# Minibinder design against the HP domain of villin-like protein

The target is the HP domain of human villin-like protein.

Target sequence: ATINGGLRREQLMHQAVEDLPEGVDPARREFYLSDSDFQDIFGKSKEEFYSMATWRQRQEKKQLGFF

Starting binder sequence: SPASKEEIVEFLKRQLEELKNYRAEGDVEKVFELVMNTAKEIEGKGEEFKEVVSAFRKIAEELKEEKSERTKAYLLQTLIDALEHMIKIGKALQ

In silico complex, binder last:
């Protein structure tokens, strides 16, 4: 476990699918970040992010290395 | 090509129905053609469409090259969601 909960960003970000931790959904890697790491990386809360249109969510995930 | 707000919305609704039909058939080539044709018709109808149309094209290009059936299903659903968003944009035009 991390101090803030969730998986560390270096385990998820810019990783090939085969290098992701066991049990991680490759299409939802960002879900496993702590709330603080999520805010730092995406510039918004998980709540704000998931309220966006799904095509926009995908664009941001791809740009940031989470898809 | 659609000229009025109502014509734009009706056009997009027809495209959505066709997209769902091609998804049900598994016809990725027809999905790609539909996306590109829809994008061409809509891209000049307002600045409000620019970003979603750009994403719409990119997602279809990725779908065409994708080999994973799970990822294909995700991309197809995202295309549907994007088209539904375009309909919302069209309804909001004045």
């Amino acid at each position: 476990a991390t101090i803030n909960g969730g998986l560390r960003r270096e385990q998820l970000m810019h990783q090939a699918v085969e290098d992701l931790p066991e049990g991680v959904d490759p299409a939802r890697r960002e879900f496993y970040l702590s709330d603080s790491d999520f805010q730092d990386i995406f510039g918004k809360s998980k709540e704000e992010f998931y309220s966006m249109a799904t095509w926009r969510q995908r664009q941001e995930k791809k740009q940031l290395g989470f898809f | 090509s659609p000229a009025s707000k109502e014509e734009i919305v009706e056009f997009l609704k027809r495209q959505l129905e066709e997209l769902k039909n091609y998804r049900a058939e598994g016809d990725v080539e027809k999905v790609f053609e539909l996306v590109m044709n829809t994008a061409k018709e809509i891209e000049g109808k307002g600045e409000e469409f620019k970003e979603v149309v750009s994403a719409f094209r990119k997602i279809a290009e990725e779908l065409k090259e994708e080999k994973s059936e799970r990822t294909k299903a995700y991309l197809l659903q995202t295309l549907i969601d994007a088209l539904e968003h375009m309909i919302k944009i069209g309804k909001a035009l004045q």

Nothing here has been measured in an experiment: the structures and all effects on binding are a model's predictions.

## 1. Glu51 to Gln, His85 to Val

Changing the binder's Glu51 to Gln on helix 3 and His85 to Val on helix 4 gives a variant that ranks worse than the starting design. The model cannot place either binder reliably on the target, so contacts offer no explanation. The starting design remains the running best.

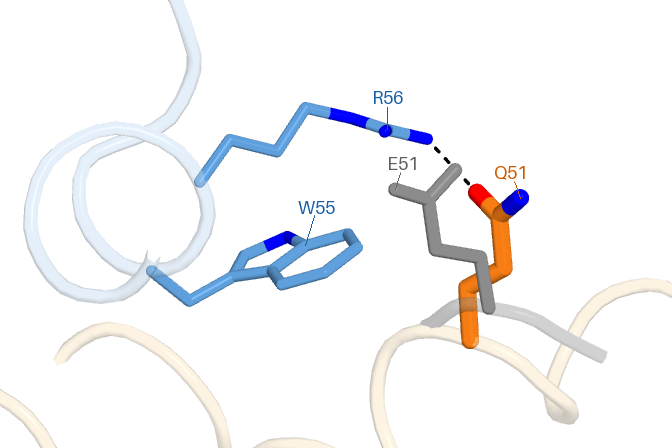
Glu51 to Gln, with the old side chain in gray, the new one in orange and target residues Trp55 and Arg56 in blue. The close-ups each come from a single predicted structure, whose polar contacts are dashed; some don't hold up in repeat predictions, and the text doesn't count them.

## 2. Glu51 to Trp, His85 to Ile

With Glu51 to Trp and His85 to Ile, the binder is less likely to bind, by the model. Both positions become hydrophobic, but the binding mode is still uncertain and the decline cannot be traced to any contact. Neither mutation is kept.

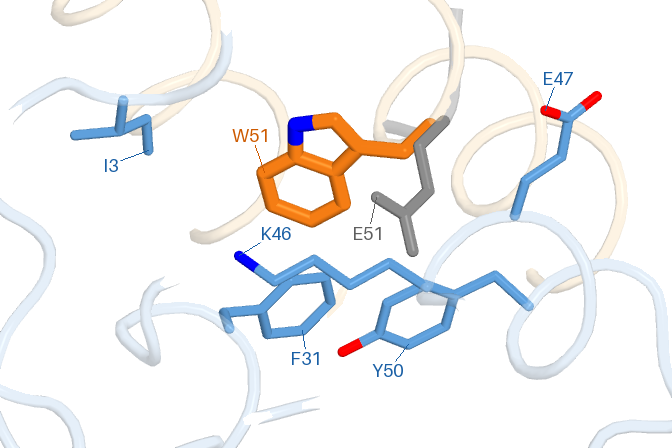
Glu51 to Trp, with the old binder overlaid on the new pose and target residues Ile3, Phe31, Lys46, Glu47 and Tyr50 drawn.

## 3. Ala55 to Gly, Gln94 to Asn

This variant pairs Ala55 to Gly on helix 3 with Gln94 to Asn at the C-terminus, and it scores far above the starting design. The binder now settles into a well-defined position. Its Gly55 just grazes the target's Trp55 and Gln59, while Asn94 makes no lasting contact.

Removing the alanine methyl group may give target Trp55 room to fit against the binder, enough to outweigh glycine's usual cost to a helix. That is an inference, since neither mutation is tried alone. Both are carried forward in the new running best.

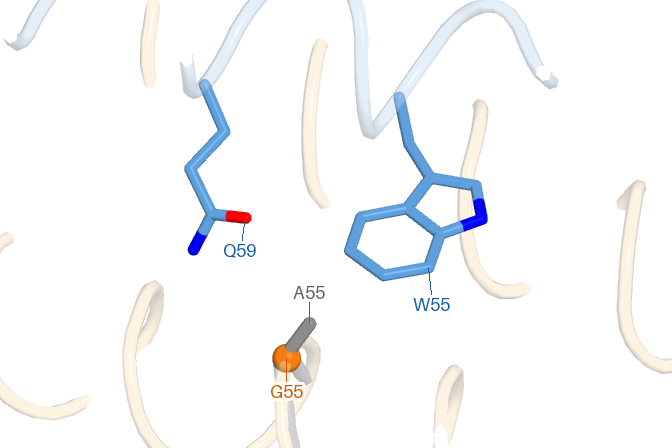
Ala55 to Gly beside target Trp55 and Gln59, with the old binder overlaid on the new pose.

## 4. Glu17 to Lys

Glu17 to Lys, on helix 1, ranks about level with the running best. Neither side chain engages the target, which probably explains why the charge reversal is tolerated. Elsewhere, binder Thr78 comes to rest against target Gln59 and binder Glu51 stops packing against target Arg56, with no evident net effect. Glu17 stays.

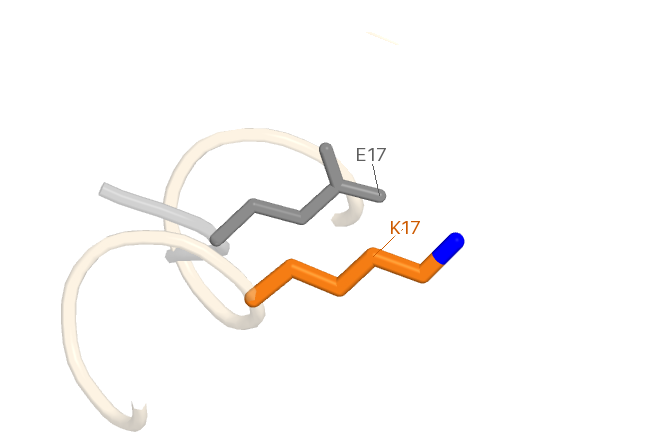
Glu17 to Lys, with no target residue near enough to draw.

## 5. Glu10 to Ser

Predicted affinity is essentially unchanged by Glu10 to Ser, also on helix 1. The position lies off the interface before and after, so a shorter, neutral side chain has no target contact to gain or lose. The mutation is not adopted.

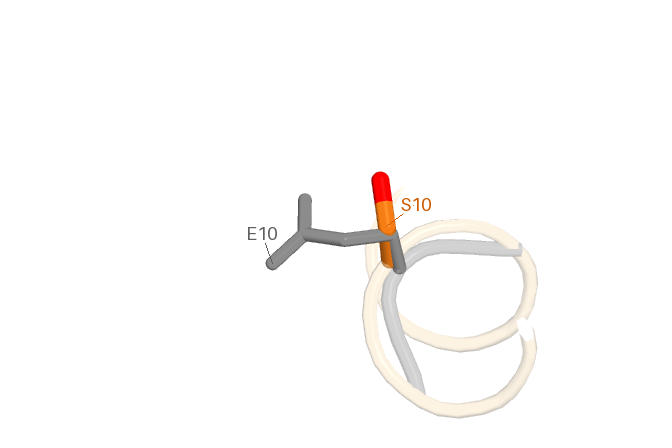
Glu10 to Ser, with no target residue within drawing range.

## 6. Glu62 to Trp, Ala82 to Val

The modelled interface deteriorates sharply with Glu62 to Trp on helix 3 and Ala82 to Val on helix 4. In the running best, binder Glu62 forms a salt bridge with target Lys62, and binder Ala82 lies against target Trp55. The variant no longer has a dependable placement on the target.

Tryptophan cannot replace the salt bridge, and a branched valine may crowd the target's indole ring where alanine fits. Either change, or both, could be responsible. The running best stands.

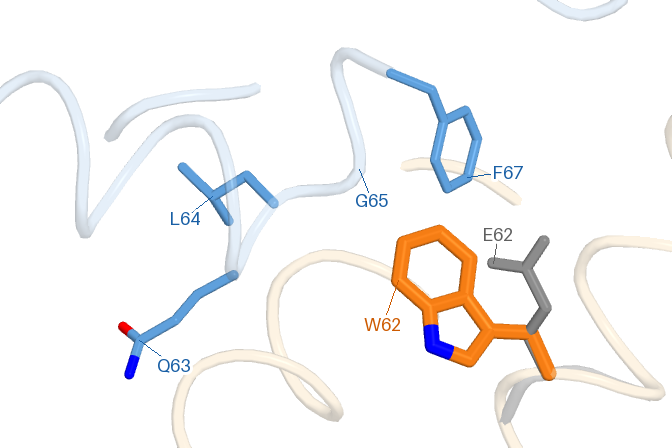
Glu62 to Trp, with the old binder superimposed on the new pose and target Gln63, Leu64, Gly65 and Phe67 shown.

## 7. Glu51 to Asp, Tyr74 to Phe

Glu51 to Asp, together with Tyr74 to Phe on helix 4, scores about the same as the running best. The shorter Asp51 keeps the salt bridge to target Arg56 but gives up packing against target Trp55 and Arg56. Phe74 loses tyrosine's hydrogen bond to the backbone of target Arg58. It retains the bond from its own backbone to that residue, and still packs against target Arg58, Lys62 and Phe67. Binder Arg70 also gains contact with target Val17.

The charge at 51 and the ring at 74 therefore seem to be the useful features. Neither mutation is carried forward.

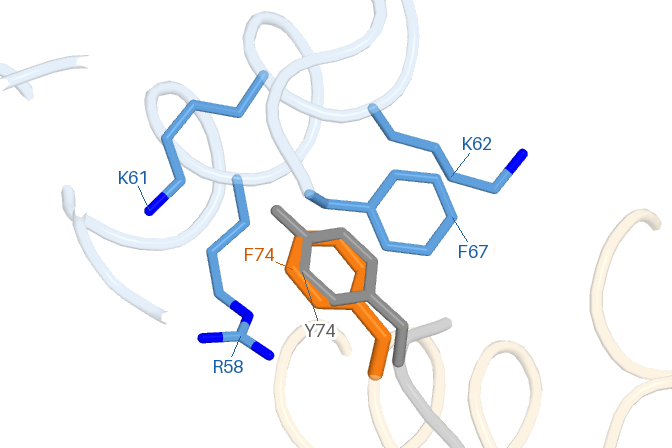
Tyr74 to Phe among target residues Arg58, Lys61, Lys62 and Phe67.

## 8. Glu65 to Ala, Arg70 to Tyr

Combining Glu65 to Ala on helix 3 with Arg70 to Tyr on helix 4 is expected to enhance affinity slightly. Position 65 has no persistent target contact in either form. Binder Arg70 packs against target Phe67 and hydrogen bonds to its backbone, but also sits near the positive charge of target Arg29. Tyr70 keeps the packing and loses both the hydrogen bond and the like-charge pairing.

Relief of repulsion is a plausible reason for the gain, though alanine's preference for helices could also contribute. The variant becomes the running best.

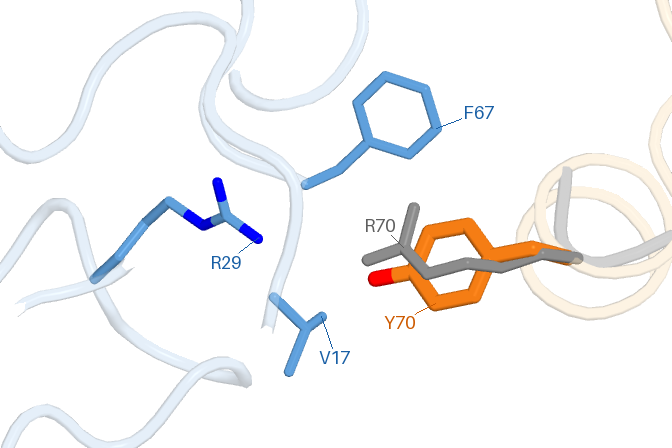
Arg70 to Tyr, shown with target Val17, Arg29 and Phe67.

## 9. Leu75 to Gln

With Leu75 to Gln alone, on helix 4, the modelled interface improves slightly. Glutamine packs against target Lys62 as leucine does, and its amide adds a hydrogen bond to target Gln59. Binder Ile59 and Thr78 also close in on that glutamine, while binder Tyr74 loses its packing against target Lys62.

This polar part of the target appears to suit a side chain that can both pack and hydrogen bond. Gln75 joins the running best.

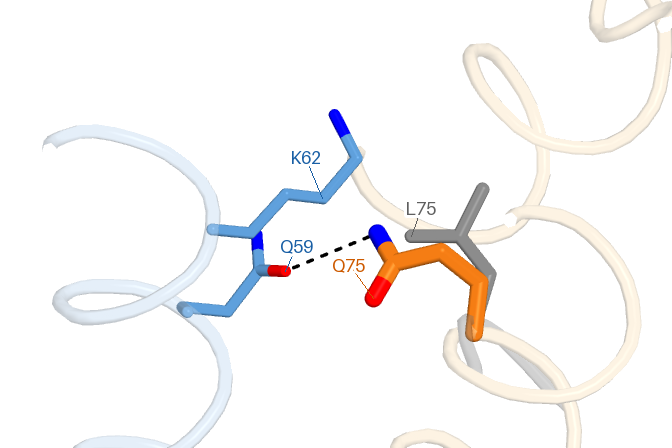
Leu75 to Gln next to target Gln59 and Lys62.

## 10. Lys30 to Gly, His85 to Glu

The ranking hardly moves with Lys30 to Gly on helix 2 and His85 to Glu. Position 30 stays clear of the target. Glu85 preserves histidine's packing against target Ala53 and Trp55, but not its hydrogen bond to Trp55. Target Gln59 also loses its hydrogen bond with binder Gln75 and its contact with binder Thr78.

Packing may matter more than hydrogen bonding at position 85, although the contacts do not explain why these losses cost so little. The running best is unchanged.

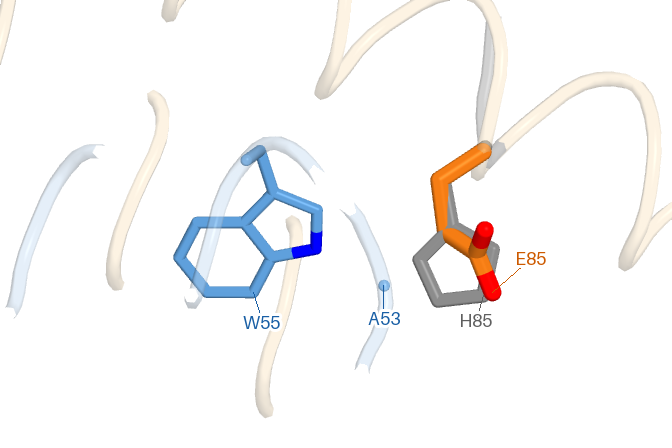
His85 to Glu alongside target Ala53 and Trp55.

## 11. Ala65 to Glu, Tyr70 to Arg

Ala65 to Glu and Tyr70 to Arg undo the mutations of variant 8, and the result is about as likely to bind as the running best, by the model. Glu65 remains off the interface. Tyr70, which in the running best touches target Val17 as well as Phe67, gives way to an arginine that loses Val17. Arg70 regains the hydrogen bond to the Phe67 backbone and again approaches target Arg29. Binder Thr78 loses contact with target Gln59.

With Gln75 present, the small advantage seen in variant 8 is not apparent, so any preference for tyrosine looks weak. Ala65 and Tyr70 are retained.

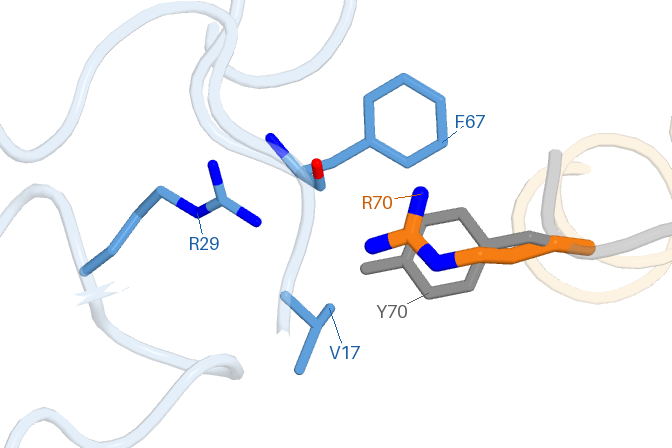
Tyr70 to Arg near target Val17, Arg29 and Phe67.

## 12. Lys67 to Glu, Tyr70 to Arg

A variant with Lys67 to Glu, in the loop before helix 4, and Tyr70 to Arg scores on a par with the running best. The loop residue has no stable target contact with either charge, and Arg70 makes the same trade as in variant 11. Target Gln59 gains a hydrogen bond with binder Glu62 and loses its packing with binder Thr78. These changes may roughly cancel, and neither mutation is kept.

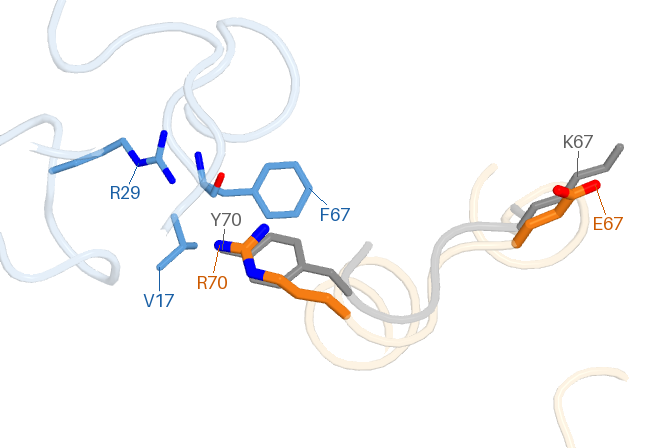
Tyr70 to Arg and Lys67 to Glu, with target Val17, Arg29 and Phe67.

## 13. Tyr70 to Arg, Gln75 to Leu

Pairing Tyr70 to Arg with Gln75 to Leu is expected to reduce affinity. Arg70 again sits near target Arg29, and Leu75 packs against target Lys62 but cannot hydrogen bond to target Gln59. Binder Thr78 also loses contact with that glutamine, while binder Tyr74 regains target Lys62. Binder Asp81 exchanges its hydrogen bond to target Thr54 for a salt bridge with target Arg58.

Because Arg70 is tolerated in variants 11 and 12, losing Gln75 is the likelier cause, in line with variant 9. The mutations may also reinforce each other. The running best keeps Tyr70 and Gln75.

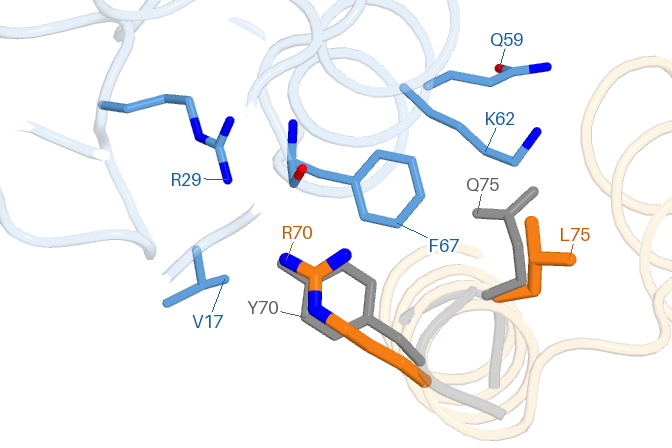
Tyr70 to Arg and Gln75 to Leu, with target Val17, Arg29, Gln59, Lys62 and Phe67.

## 14. Ala82 to Met, His85 to Arg

With Ala82 to Met and His85 to Arg, the design ranks far worse. Both original residues, about a turn apart on helix 4, rest against target Trp55, and His85 also hydrogen bonds to it. After the change, the model finds no convincing binding mode.

The longer side chains probably do not fit around the tryptophan. Variant 6 also enlarges position 82 and fares similarly, but neither variant isolates that change. Both mutations are dropped.

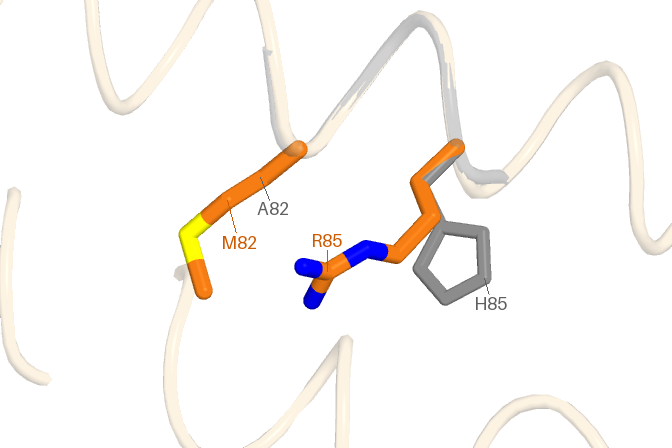
His85 to Arg and Ala82 to Met, with the old binder overlaid on the new pose and no target residue close enough to show.

## 15. Asp81 to Tyr, His85 to Ile

Asp81 to Tyr and His85 to Ile, both on helix 4, leave the design much less likely to bind, by the model. In the running best, Asp81 hydrogen bonds to target Thr54 and packs against target Thr54 and Trp55, close to binder His85. The variant's placement is too uncertain to assign contacts.

A bulky tyrosine may not fit where aspartate does, and isoleucine's side chain cannot form histidine's hydrogen bond. Their effects cannot be separated, and the running best stands.

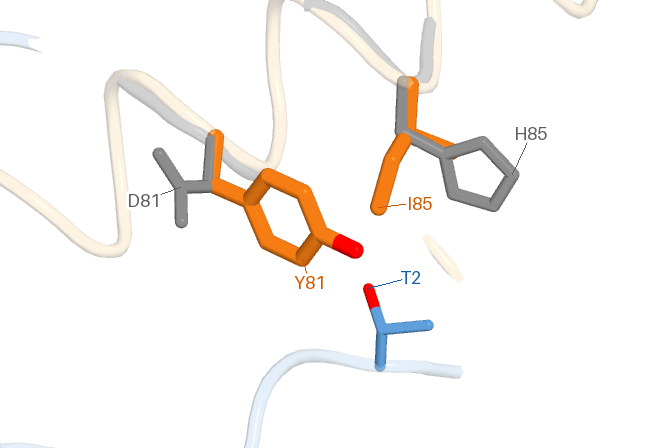
Asp81 to Tyr and His85 to Ile, with the old binder superimposed on the new pose and target Thr2 drawn.

## 16. Val9 to Ile, Tyr74 to Phe

Val9 to Ile on helix 1, combined with Tyr74 to Phe, makes little difference to predicted affinity. Position 9 does not engage the target. Phe74 keeps the packing against target Arg58 and Phe67 and its own backbone hydrogen bond to Arg58, losing only the bond made by the hydroxyl. As in variant 7, that group seems dispensable. The variant is not adopted.

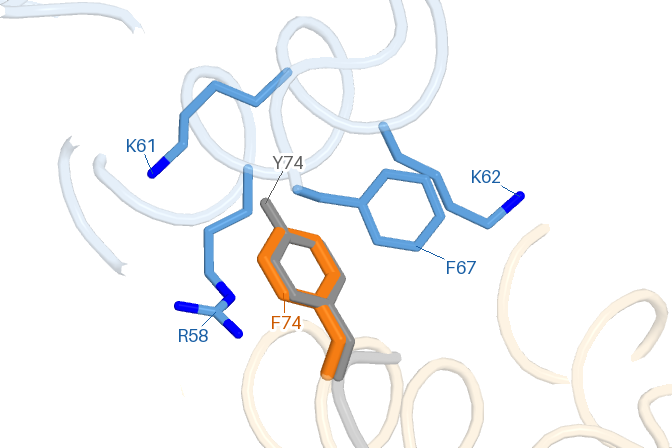
Tyr74 to Phe, drawn with target Arg58, Lys61, Lys62 and Phe67.

## The overall best design

Variant 9 is the best design and ranks far better than the start. It carries Ala55 to Gly, Glu65 to Ala, Arg70 to Tyr, Leu75 to Gln and Gln94 to Asn.

Final sequence: SPASKEEIVEFLKRQLEELKNYRAEGDVEKVFELVMNTAKEIEGKGEEFKEVVSGFRKIAEELKAEKSEYTKAYQLQTLIDALEHMIKIGKALN

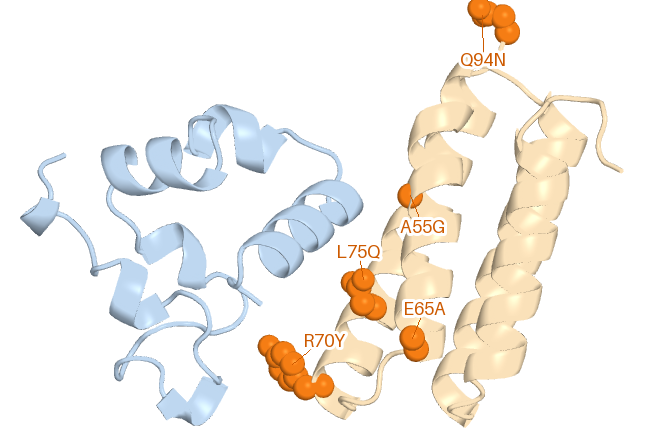
The whole final complex, with the target in pale blue, the binder in pale orange and side chains that differ from the start as orange spheres.

## What this target wants from a binder

The predictions favor a close fit around target Trp55, supplied by binder Glu51 and Val52 on helix 3 and Thr78, Asp81, Ala82 and His85 on helix 4. Small residues appear to suit binder positions 55 and 82, although the evidence comes from paired mutations. An acidic residue at 51 pairs with target Arg56, and aspartate at 81 hydrogen bonds to target Thr54. Position 85 accepts histidine or glutamate.

Along the rest of helix 4, binder Gln77 and Thr78 meet target Arg58, and binder Thr71 meets target Phe67. An aromatic ring at 74, either tyrosine or phenylalanine, spans those target residues. Glutamine is modestly favored over leucine at 75, where it reaches target Gln59. Tyrosine at 70 avoids a positive charge beside target Arg29, but its advantage is slight at most.

The predictions argue most strongly against crowding target Trp55: every large loss combines a bigger residue at binder position 81 or 82 with replacement of a polar contact residue, Glu62 or His85. Mutations tried on helices 1 and 2, away from the interface, show no predicted benefit.